# Editing a nanobody against a CENP-V/GFA domain protein

A phenylalanine sits on a strand of the target, with leucines nearby forming a greasy patch. The target is a CENP-V/GFA domain-containing protein from Colletotrichum, possibly just one domain of it, and the binder is a 122-residue nanobody. Every structure here is predicted, and each reported effect rests on a computed assessment of the interface, not on a measurement.

Target sequence: MSDTLACQTLINGSCLCGAVKYTIAGGYALTVLCHCNSCRKFTGSSFGANSLVDRAADLTGLVVNQNLTVHDLESKISVYTASTAESGTSLARSFCSACGSSLFVANNALPNQVAVTSGSMDNVQGGHDADNDKMWKPKLEFFCKRKATWLATEGTVQRDSM

Starting nanobody: QVQLQESGGGSVQAGGSLKLSCAASGRTSSISTMGWFRQAPGQDREFVATILIFGVTDYADSVKGRFTISRDNAKNTGYLQMNSLKPEDTAVYYCAASPGLLYYRLERFQYWGQGTQVTVSS

Predicted complex (target, then binder):
């Protein structure tokens, strides 16, 4: 018969220096490439790669377990928040203050999800090493008009905005 | 808090086409995933197609290449275009919705429509 209420996949992740660690229980839904200027600056790369994780408890009574657990015992997470007054949209970008690793993005337009930077994921517990290599293959791209002309991707839904 | 209403079912000869619609009302901003499931007499309800927020789709192997799921967020409506229909596609088709992206299996969908009958005759 079908799935139970719990997924057994566990993903571990960390910043470069190891001061911030996290786990994702039950996996993530999909990985997105974002070609916007803010994601490029946040990551220091030609694009951001983010894996979307469902948050705890939805507003409509669907039972959703807390998927993301963060361990930051020395309080090294810093957050940069950017807001647009016209739309009321805000993004909170979390990074390690000790080593600079980009870790999380929370967008109030996606209240049921949090993004984890895909490159900060270390491995999948209970999986094979080859599963880690394929774990964050993107299925979706945002802001594709800004995509570098030398970059080719396949198998993604491509959007001009978010 | 979300209500779903299917339409567009009916009878068609094999090889024909139908387009199902699913109108959502209520707190529709909480919908991240819409899906279609079907149930033939004496069978379990089975997955047909899902569409996640931002347009990412998935299909059952039995309908790939013949069915297309889509959604119009401005109208809060999902669609299932069914082409090259076969007698084995005969079933009640149910629209479903979820606030999560991981929850596209039938046990994970919280909101369901009443179903619409699709009958494909030889």
């Amino acid at each position: 018969m079908s799935d139970t209420l719990a997924c057994q996949t566990l993903i571990n992740g960390s910043c470069l220096c190891g001061a911030v660690k996290y786990t994702i229980a039950g996996g993530y839904a999909l990985t997105v490439l974002c070609h916007c200027n803010s994601c490029r600056k946040f990551t220091g790369s030609s694009f951001g790669a983010n894996s979307l994780v469902d948050r705890a408890a939805d507003l409509t009574g669907l039972v959703v377990n807390q998927n993301l657990t963060v361990h930051d015992l020395e309080s090294k997470i810093s957050v940069y928040t950017a807001s647009t007054a016209e739309s009321g949209t805000s993004l909170a970008r979390s990074f390690c203050s000790a080593c600079g690793s980009s870790l999380f993005v929370a967008n109030n337009a996606l209240p049921n999800q949090v993004a984890v930077t895909s490159g900060s994921m270390d491995n999948v517990q209970g999986g094979h090493d080859a599963d880690n290599d394929k774990m964050w293959k993107p299925k979706l791209e945002f802001f594709c008009k800004r995509k570098a002309t030398w970059l080719a991707t396949e198998g993604t839904v491509q959007r001009d905005s978010m | 808090q979300v209500q779903l209403q299917e339409s567009g079912g009916g009878s068609v000869q094999a090889g024909g086409s139908l387009k199902l619609s699913c109108a959502a009302s209520g707190r529709t901003s909480s919908i991240s995933t819409m899906g279609w499931f079907r149930q033939a007499p004496g069978q379990d309800r089975e997955f047909v197609a899902t569409i996640l927020i931002f347009g990412v789709t998935d299909y059952a192997d039995s309908v790939k290449g013949r069915f297309t799921i889509s959604r119009d967020n401005a109208k809060n409506t999902g669609y299932l275009q069914m082409n090259s229909l076969k007698p084995e596609d005969t079933a009640v088709y149910y629209c479903a919705a979820s606030p999560g992206l991981l929850y596209y299996r039938l046990e994970r969908f919280q909101y369901w429509g009443q179903g619409t009958q699709v009958t494909v005759s030889s």

Residues are numbered sequentially along each chain, without an antibody numbering scheme. Two binding loops make the starting interface. In CDR2, binder Phe54 rests against that phenylalanine, target Phe142, with binder Val56 alongside. In CDR3, binder Leu101 and Leu102 lie near target Ala29 and form backbone hydrogen bonds with target Asp54. Each mutant is built on the best design so far, called the incumbent, and all edits are in the binder.

## Mutant 1: P99D, L102Y and R108N

All three edits fall in CDR3. Binder Pro99 grazes target Asn112 and Gln113, binder Leu102 touches target Ala29 and bonds to Asp54, and binder Arg108 brushes target Asp3 and Ala6.

Relative to the incumbent, the edits are predicted to disfavor complex formation. No reliable docked structure emerges. Tyrosine may be too bulky for the leucine's place, but losing a rigid proline could also unsettle the loop.

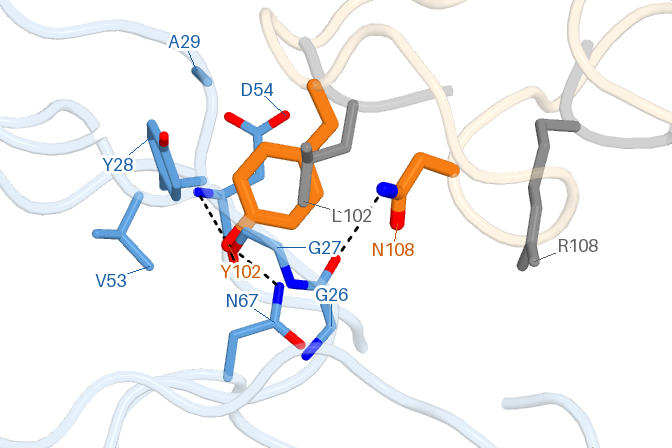
L102Y and R108N near target Tyr28, Ala29 and Asp54, with old side chains in gray, new ones in orange and target residues in blue. Here and below, any dashes link polar atoms that lie close in one sampled model; a bond that most other predictions lack is treated as absent in the text.

## Mutant 2: F54I and L102W

Binder Phe54 nestles among target Leu110, Leu140, Phe142, Arg159 and Met162. It becomes isoleucine, while binder Leu102, beside target Ala29, becomes tryptophan.

Engineered into the incumbent, the pair loosens predicted binding, and the nanobody's placement becomes uncertain. Isoleucine may underfill the space of a flat ring, or tryptophan may crowd CDR3. The two effects cannot be separated.

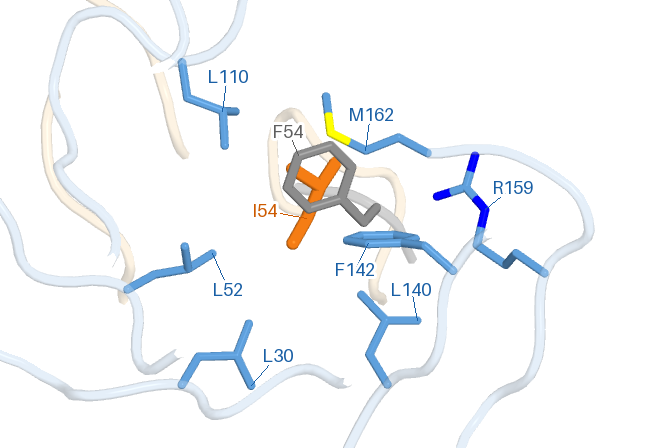
F54I among target Leu110, Leu140, Phe142, Arg159 and Met162.

## Mutant 3: S30Y and R105H

Binder Ser30, in CDR1, just reaches target Asn112. Binder Arg105, in CDR3, has no lasting contact.

These edits have a neutral influence on modelled binding, and the incumbent stays. Binder Tyr30 leans on target Pro111 and makes a backbone hydrogen bond with Asn112, while binder His105 meets target Asp3. Contacts at the rim may merely replace equally good ones with water.

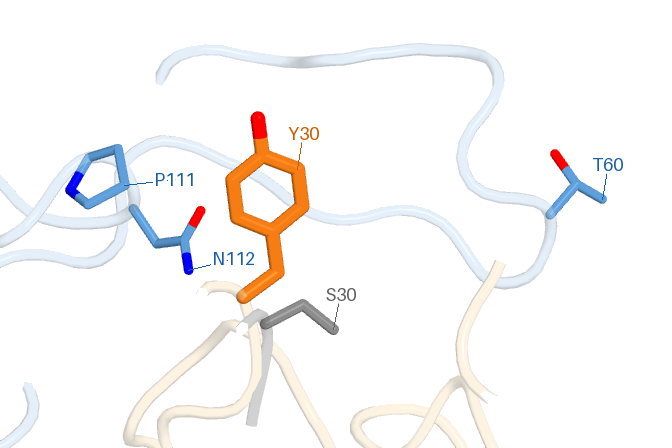
S30Y beside target Pro111 and Asn112.

## Mutant 4: P99A and L101P

Binder Pro99 lightly touches target Asn112 and Gln113. Binder Leu101 is more deeply engaged, contacting target Ala29, Leu30, Leu52 and Gln113 and bonding through the backbone to Asp54.

The mutant's predicted affinity is far lower than the incumbent's, with no dependable binding geometry. Proline at 101 is the likelier culprit, since it removes both the leucine side chain and a backbone NH, although P99A may contribute.

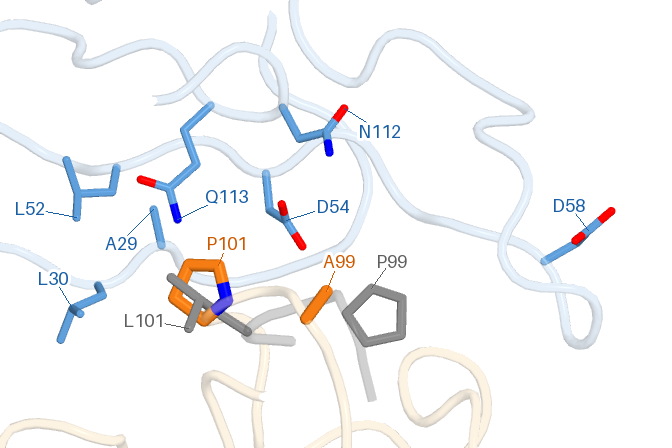
L101P and P99A near target Ala29, Leu30, Leu52, Asp54 and Gln113.

## Mutant 5: L52I

Binder Leu52, in CDR2, makes no persistent contact. Isoleucine moves its branch point closer to the backbone.

The mutant is computed to be on par with the incumbent and is not kept. The nanobody shifts, binder Ile52 grazes target Leu30, and binder Arg105 settles against target Cys7. The position seems to accept either isomer.

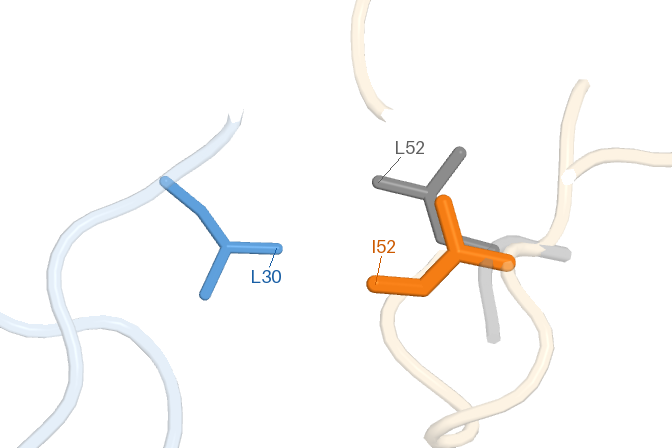
L52I next to target Leu30.

## Mutant 6: Y103H and E107S

In CDR3, binder Tyr103 has no stable partner on the target, and binder Glu107 only skims target Met1.

The edits seem to leave predicted complex formation unaffected, so the incumbent remains. Binder His103 is likewise unengaged, and binder Ser107 just reaches target Thr60. Apparently neither the old nor the new side chains contribute much.

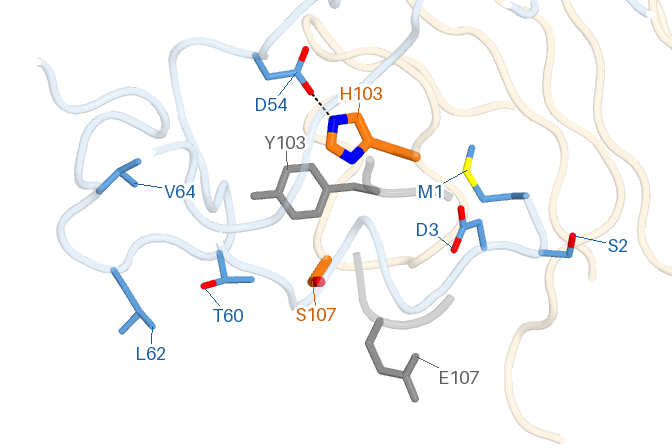
Y103H and E107S, with target Met1, Asp3, Asp54 and Thr60.

## Mutant 7: F54D

This edit puts a small, charged side chain in place of binder Phe54, the ring lying against target Leu110, Leu140, Phe142, Arg159 and Met162.

It loosens predicted binding greatly, and no convincing complex forms in the model. As a lone edit, it shows that position 54 matters. Aspartate probably loses the ring's packing and is costly to strip of water among nonpolar neighbors, which nearby target Arg159 evidently does not offset.

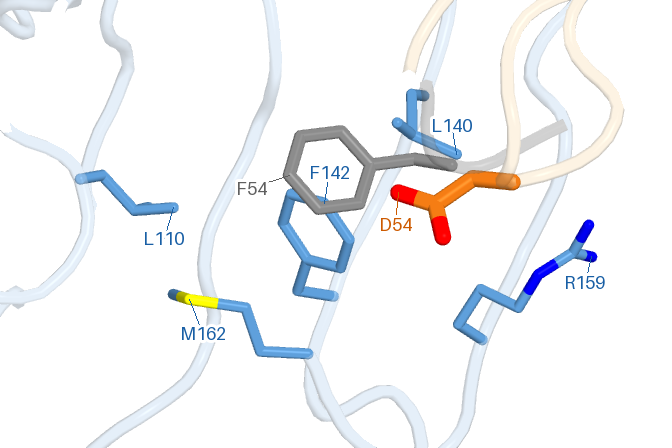
F54D facing target Leu110, Leu140, Phe142 and Arg159.

## Mutant 8: S32H, V56P and Y103W

One edit falls in each loop. Binder Ser32 brushes target Asn112 and Gln113, binder Val56 rests on target Leu140 and Val157, and binder Tyr103 lacks a regular contact.

Together they strongly disfavor modelled binding, leaving the docking unresolved. Proline could distort CDR2 close to binder Phe54, but either of the enlarged side chains could also interfere.

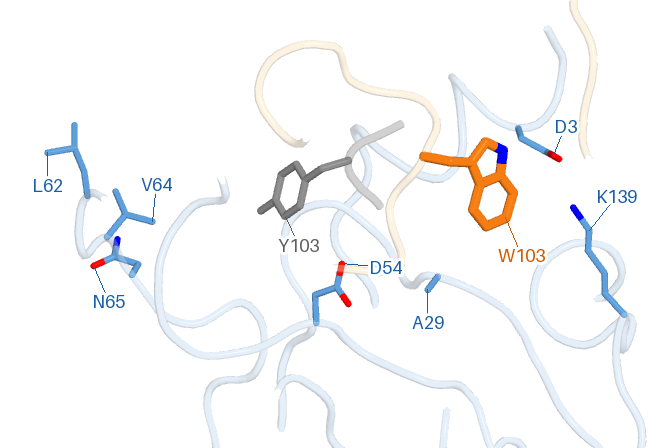
Y103W, with target Ala29, Asp54 and Lys139.

## Mutant 9: Q110G and Y111L

Binder Gln110 and Tyr111 lie at the end of CDR3, and neither holds onto the target.

Predicted affinity is similar to the incumbent's, and the edits are dropped. Binder Gly110 comes just within reach of target Leu62, while binder Leu111 stays free. Both positions appear peripheral.

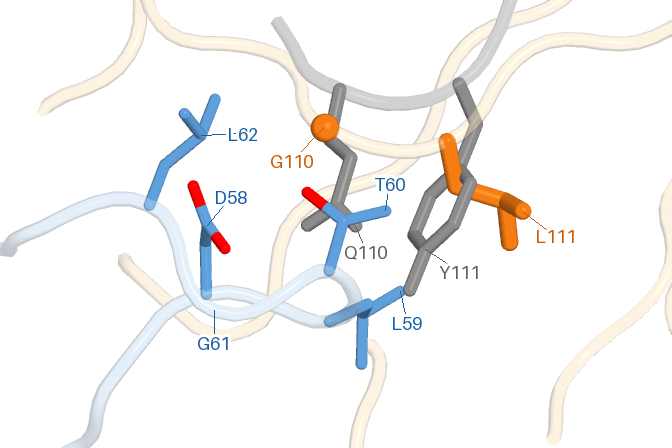
Q110G and Y111L near target Asp58, Thr60 and Leu62.

## Mutant 10: Y103R

Binder Tyr103, which has no consistent contact, is exchanged for a long, flexible, positively charged arginine.

The model suggests tighter binding, and this mutant becomes the incumbent. Binder Arg103 hydrogen-bonds to the backbone of target Ala29, though it also approaches the like charge of target Lys139. Elsewhere, binder Asp58 gains a salt bridge with that lysine, binder Val56 packs against it, and binder Leu102 closes on target Asp54. Arginine plausibly reaches a backbone carbonyl that the aromatic side chains do not, seating both loops well enough to outweigh the repulsion.

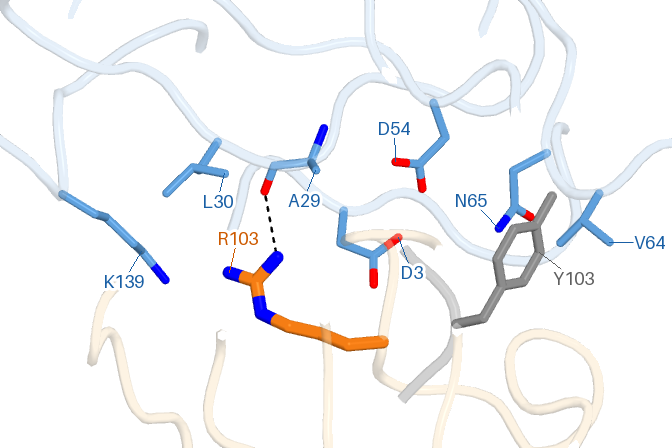
Y103R with target Ala29, Asp54 and Lys139.

## Mutant 11: L52I, I53Q and R105K

In the new incumbent, binder Leu52 rests on target Leu30. Binder Ile53 grazes target Arg159, and binder Arg105 has no settled contact.

The three edits are predicted to favor complex formation, and all are carried forward. Binder Ile52 stays on target Leu30, binder Gln53 brushes target Leu110 and Arg159, and binder Lys105 lies against target Gln8. Binder Phe54 also picks up its contact with target Met162 again. Small packing adjustments may add up, but no single edit can be credited, and L52I alone was neutral in the earlier background.

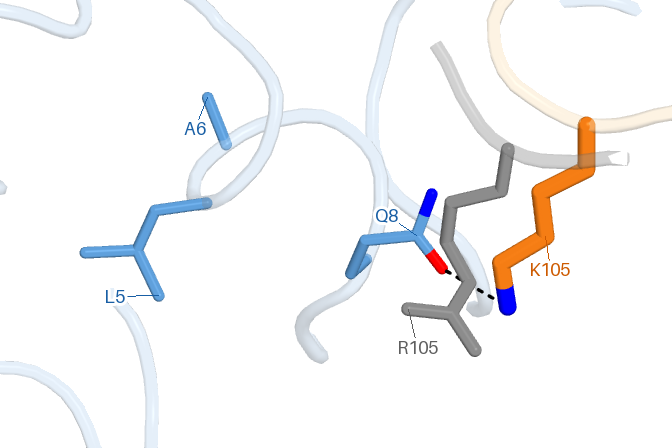
R105K near target Leu5, Ala6 and Gln8.

## Mutant 12: D58N and Y111R

Binder Asp58, in CDR2, forms the salt bridge with target Lys139, and asparagine keeps its shape without its charge. Binder Tyr111 stands clear of the target.

Engineered into the incumbent, the pair sharply loosens predicted binding. Binder Asn58 has no steady partner, and binder Arg111 only skims target Asp58, Leu59 and Thr60. Binder Pro99 gains a contact with target Ala57, but framework Phe47 of the binder leaves target Met1, and binder Arg103 moves away from target Lys139. The missing salt bridge is the most plausible cause, though Y111R may share the blame.

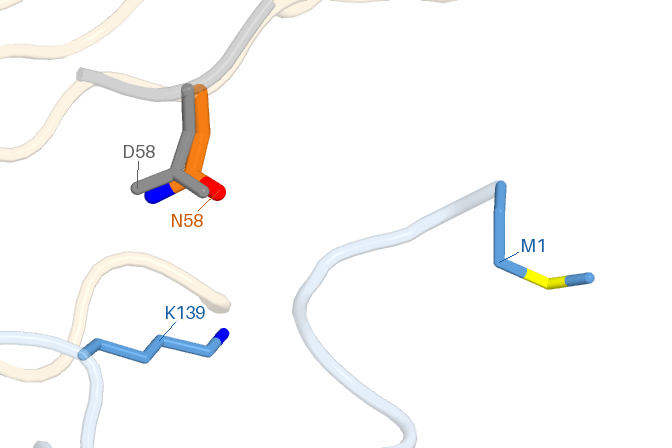
D58N with target Lys139 and Met1.

## Mutant 13: V56I

Binder Val56 fits against target Lys139, Leu140 and Val157. Isoleucine adds a single carbon.

The edit disfavors modelled binding, and valine stays. Binder Ile56 keeps the same three neighbors, binder Phe54 gains a backbone hydrogen bond with target Arg159, and binder Leu101 gains contact with target Ala29. However, the salt bridge from binder Asp58, the hydrogen bond from binder Arg103 and the contact from binder Phe47 all disappear. The extra bulk probably nudges the nanobody enough to break interactions that depend on precise spacing.

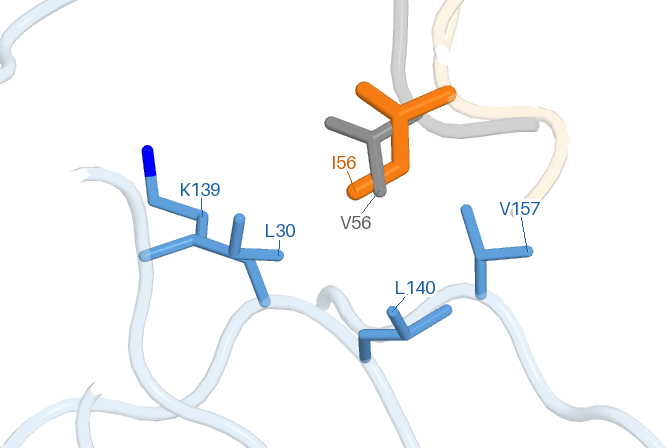
V56I against target Lys139, Leu140 and Val157.

## Mutant 14: Y104F and F109Y

One CDR3 ring loses a hydroxyl and another gains one. Binder Tyr104 contacts target Met1 and Cys7 and hydrogen-bonds to Lys139, whereas binder Phe109 has no regular contact.

Predicted affinity is higher, and the mutant takes over as incumbent. Binder Phe104 lies along target Met1, Ser2 and Asp3, with a backbone hydrogen bond to Asp3, while binder Tyr109 stays off the target. Released from the lysine, the ring may fit the target's N-terminus better, although an indirect effect of F109Y cannot be excluded.

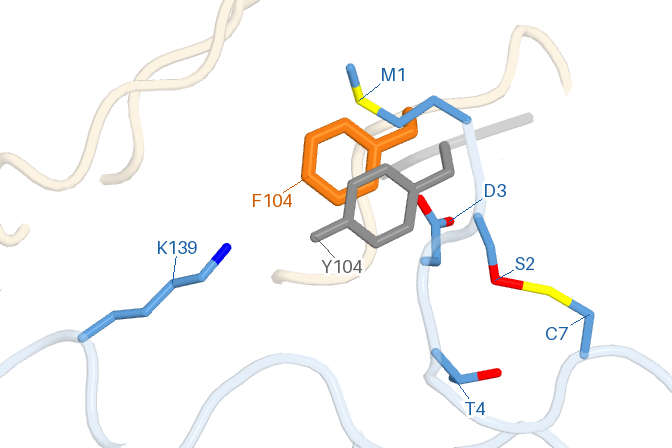
Y104F beside target Met1, Ser2, Asp3, Cys7 and Lys139.

## Mutant 15: F54Y, L101S and R103H

Binder Phe54 occupies the patch around target Phe142. Binder Leu101 contacts target Leu30, Leu52 and Gln113 and bonds to Asp54, and binder Arg103 bonds to the backbone of target Ala29.

The mutant is computed to bind far more loosely than the incumbent. Binder Tyr54 keeps most of the patch but loses target Leu110, binder Ser101 retains only the backbone bond, and binder His103 merely grazes target Gly26. The nanobody shifts, and binder Arg108 bonds to the backbone of that glycine, while the salt bridge to target Lys139 and the hold of binder Leu102 on target Ala29 and Asp54 are lost. Several anchors probably weaken at once, so the cost of each is unknown.

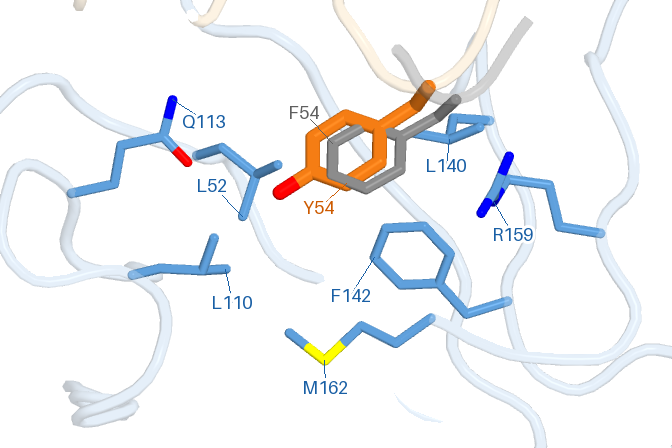
F54Y among target Leu110, Leu140, Phe142, Arg159 and Met162.

## Mutant 16: G55V, L102W and F104H

Binder Gly55 just touches target Val157. Binder Leu102 sits on target Ala29 and Asp54, and binder Phe104 lines the target's first three residues.

The edits are predicted to disfavor complex formation heavily, and no trustworthy docked structure results. Valine may strain the CDR2 loop, and histidine offers a more polar ring. This is also the third mutant with an aromatic residue at 102 to dock unreliably, which suggests limited room, although each carried other edits.

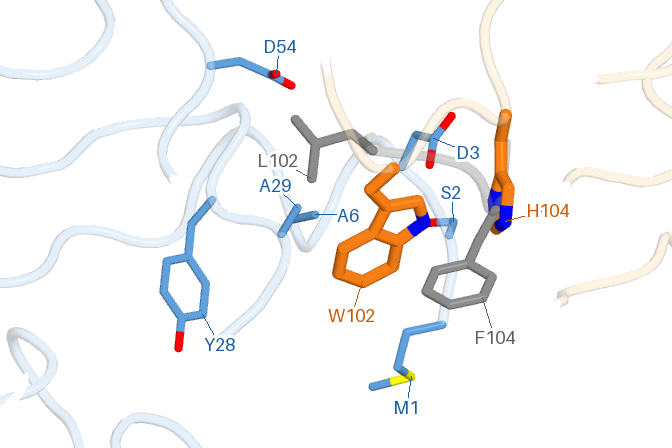
L102W and F104H near target Met1, Asp3, Ala29 and Asp54.

## The final design

The best design is mutant 14, which carries L52I, I53Q, Y103R, Y104F, R105K and F109Y. It is predicted to bind far better than the starting nanobody, and its interface is modelled with confidence.

Final nanobody: QVQLQESGGGSVQAGGSLKLSCAASGRTSSISTMGWFRQAPGQDREFVATIIQFGVTDYADSVKGRFTISRDNAKNTGYLQMNSLKPEDTAVYYCAASPGLLRFKLERYQYWGQGTQVTVSS

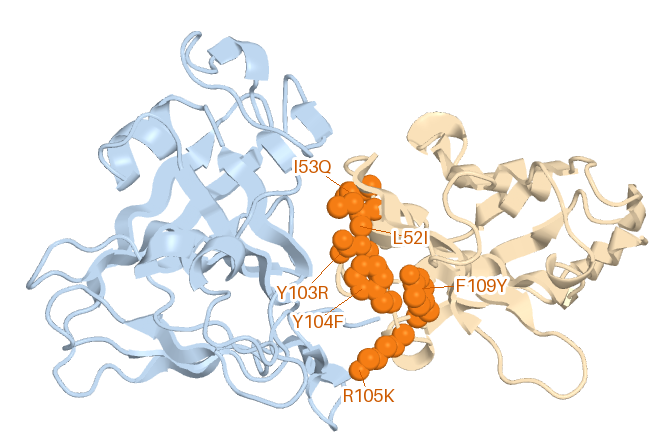
The final complex, with the target in pale blue, the binder in pale orange and side chains that differ from the start as orange spheres.

## What this target wants from a binder

The predictions favor two nonpolar anchors. In CDR2, binder Phe54 covers target Leu110, Leu140, Phe142, Arg159 and Met162, supported by a compact valine at 56 and leucine or isoleucine at 52. In CDR3, binder Leu101 and Leu102 cover the region around target Ala29, Leu30 and Leu52, with backbone hydrogen bonds to target Asp54.

Around these anchors, the predictions favor a negative charge at binder position 58 for target Lys139 and an arginine at 103 to reach the backbone of target Ala29. At the target's N-terminus, the final model places binder Phe47 and Phe104 against target Met1, and binder Arg108 in a salt bridge with target Asp3.

The clearest things to avoid are aspartate at binder position 54 and extra bulk at 56. Combined edits also argue, less directly, against proline at 56 or 101, serine at 101, aromatic rings at 102 and removing the charge at 58. Binder positions 30, 107 and 110 appear tolerant, but the changes tried there bring no predicted gain.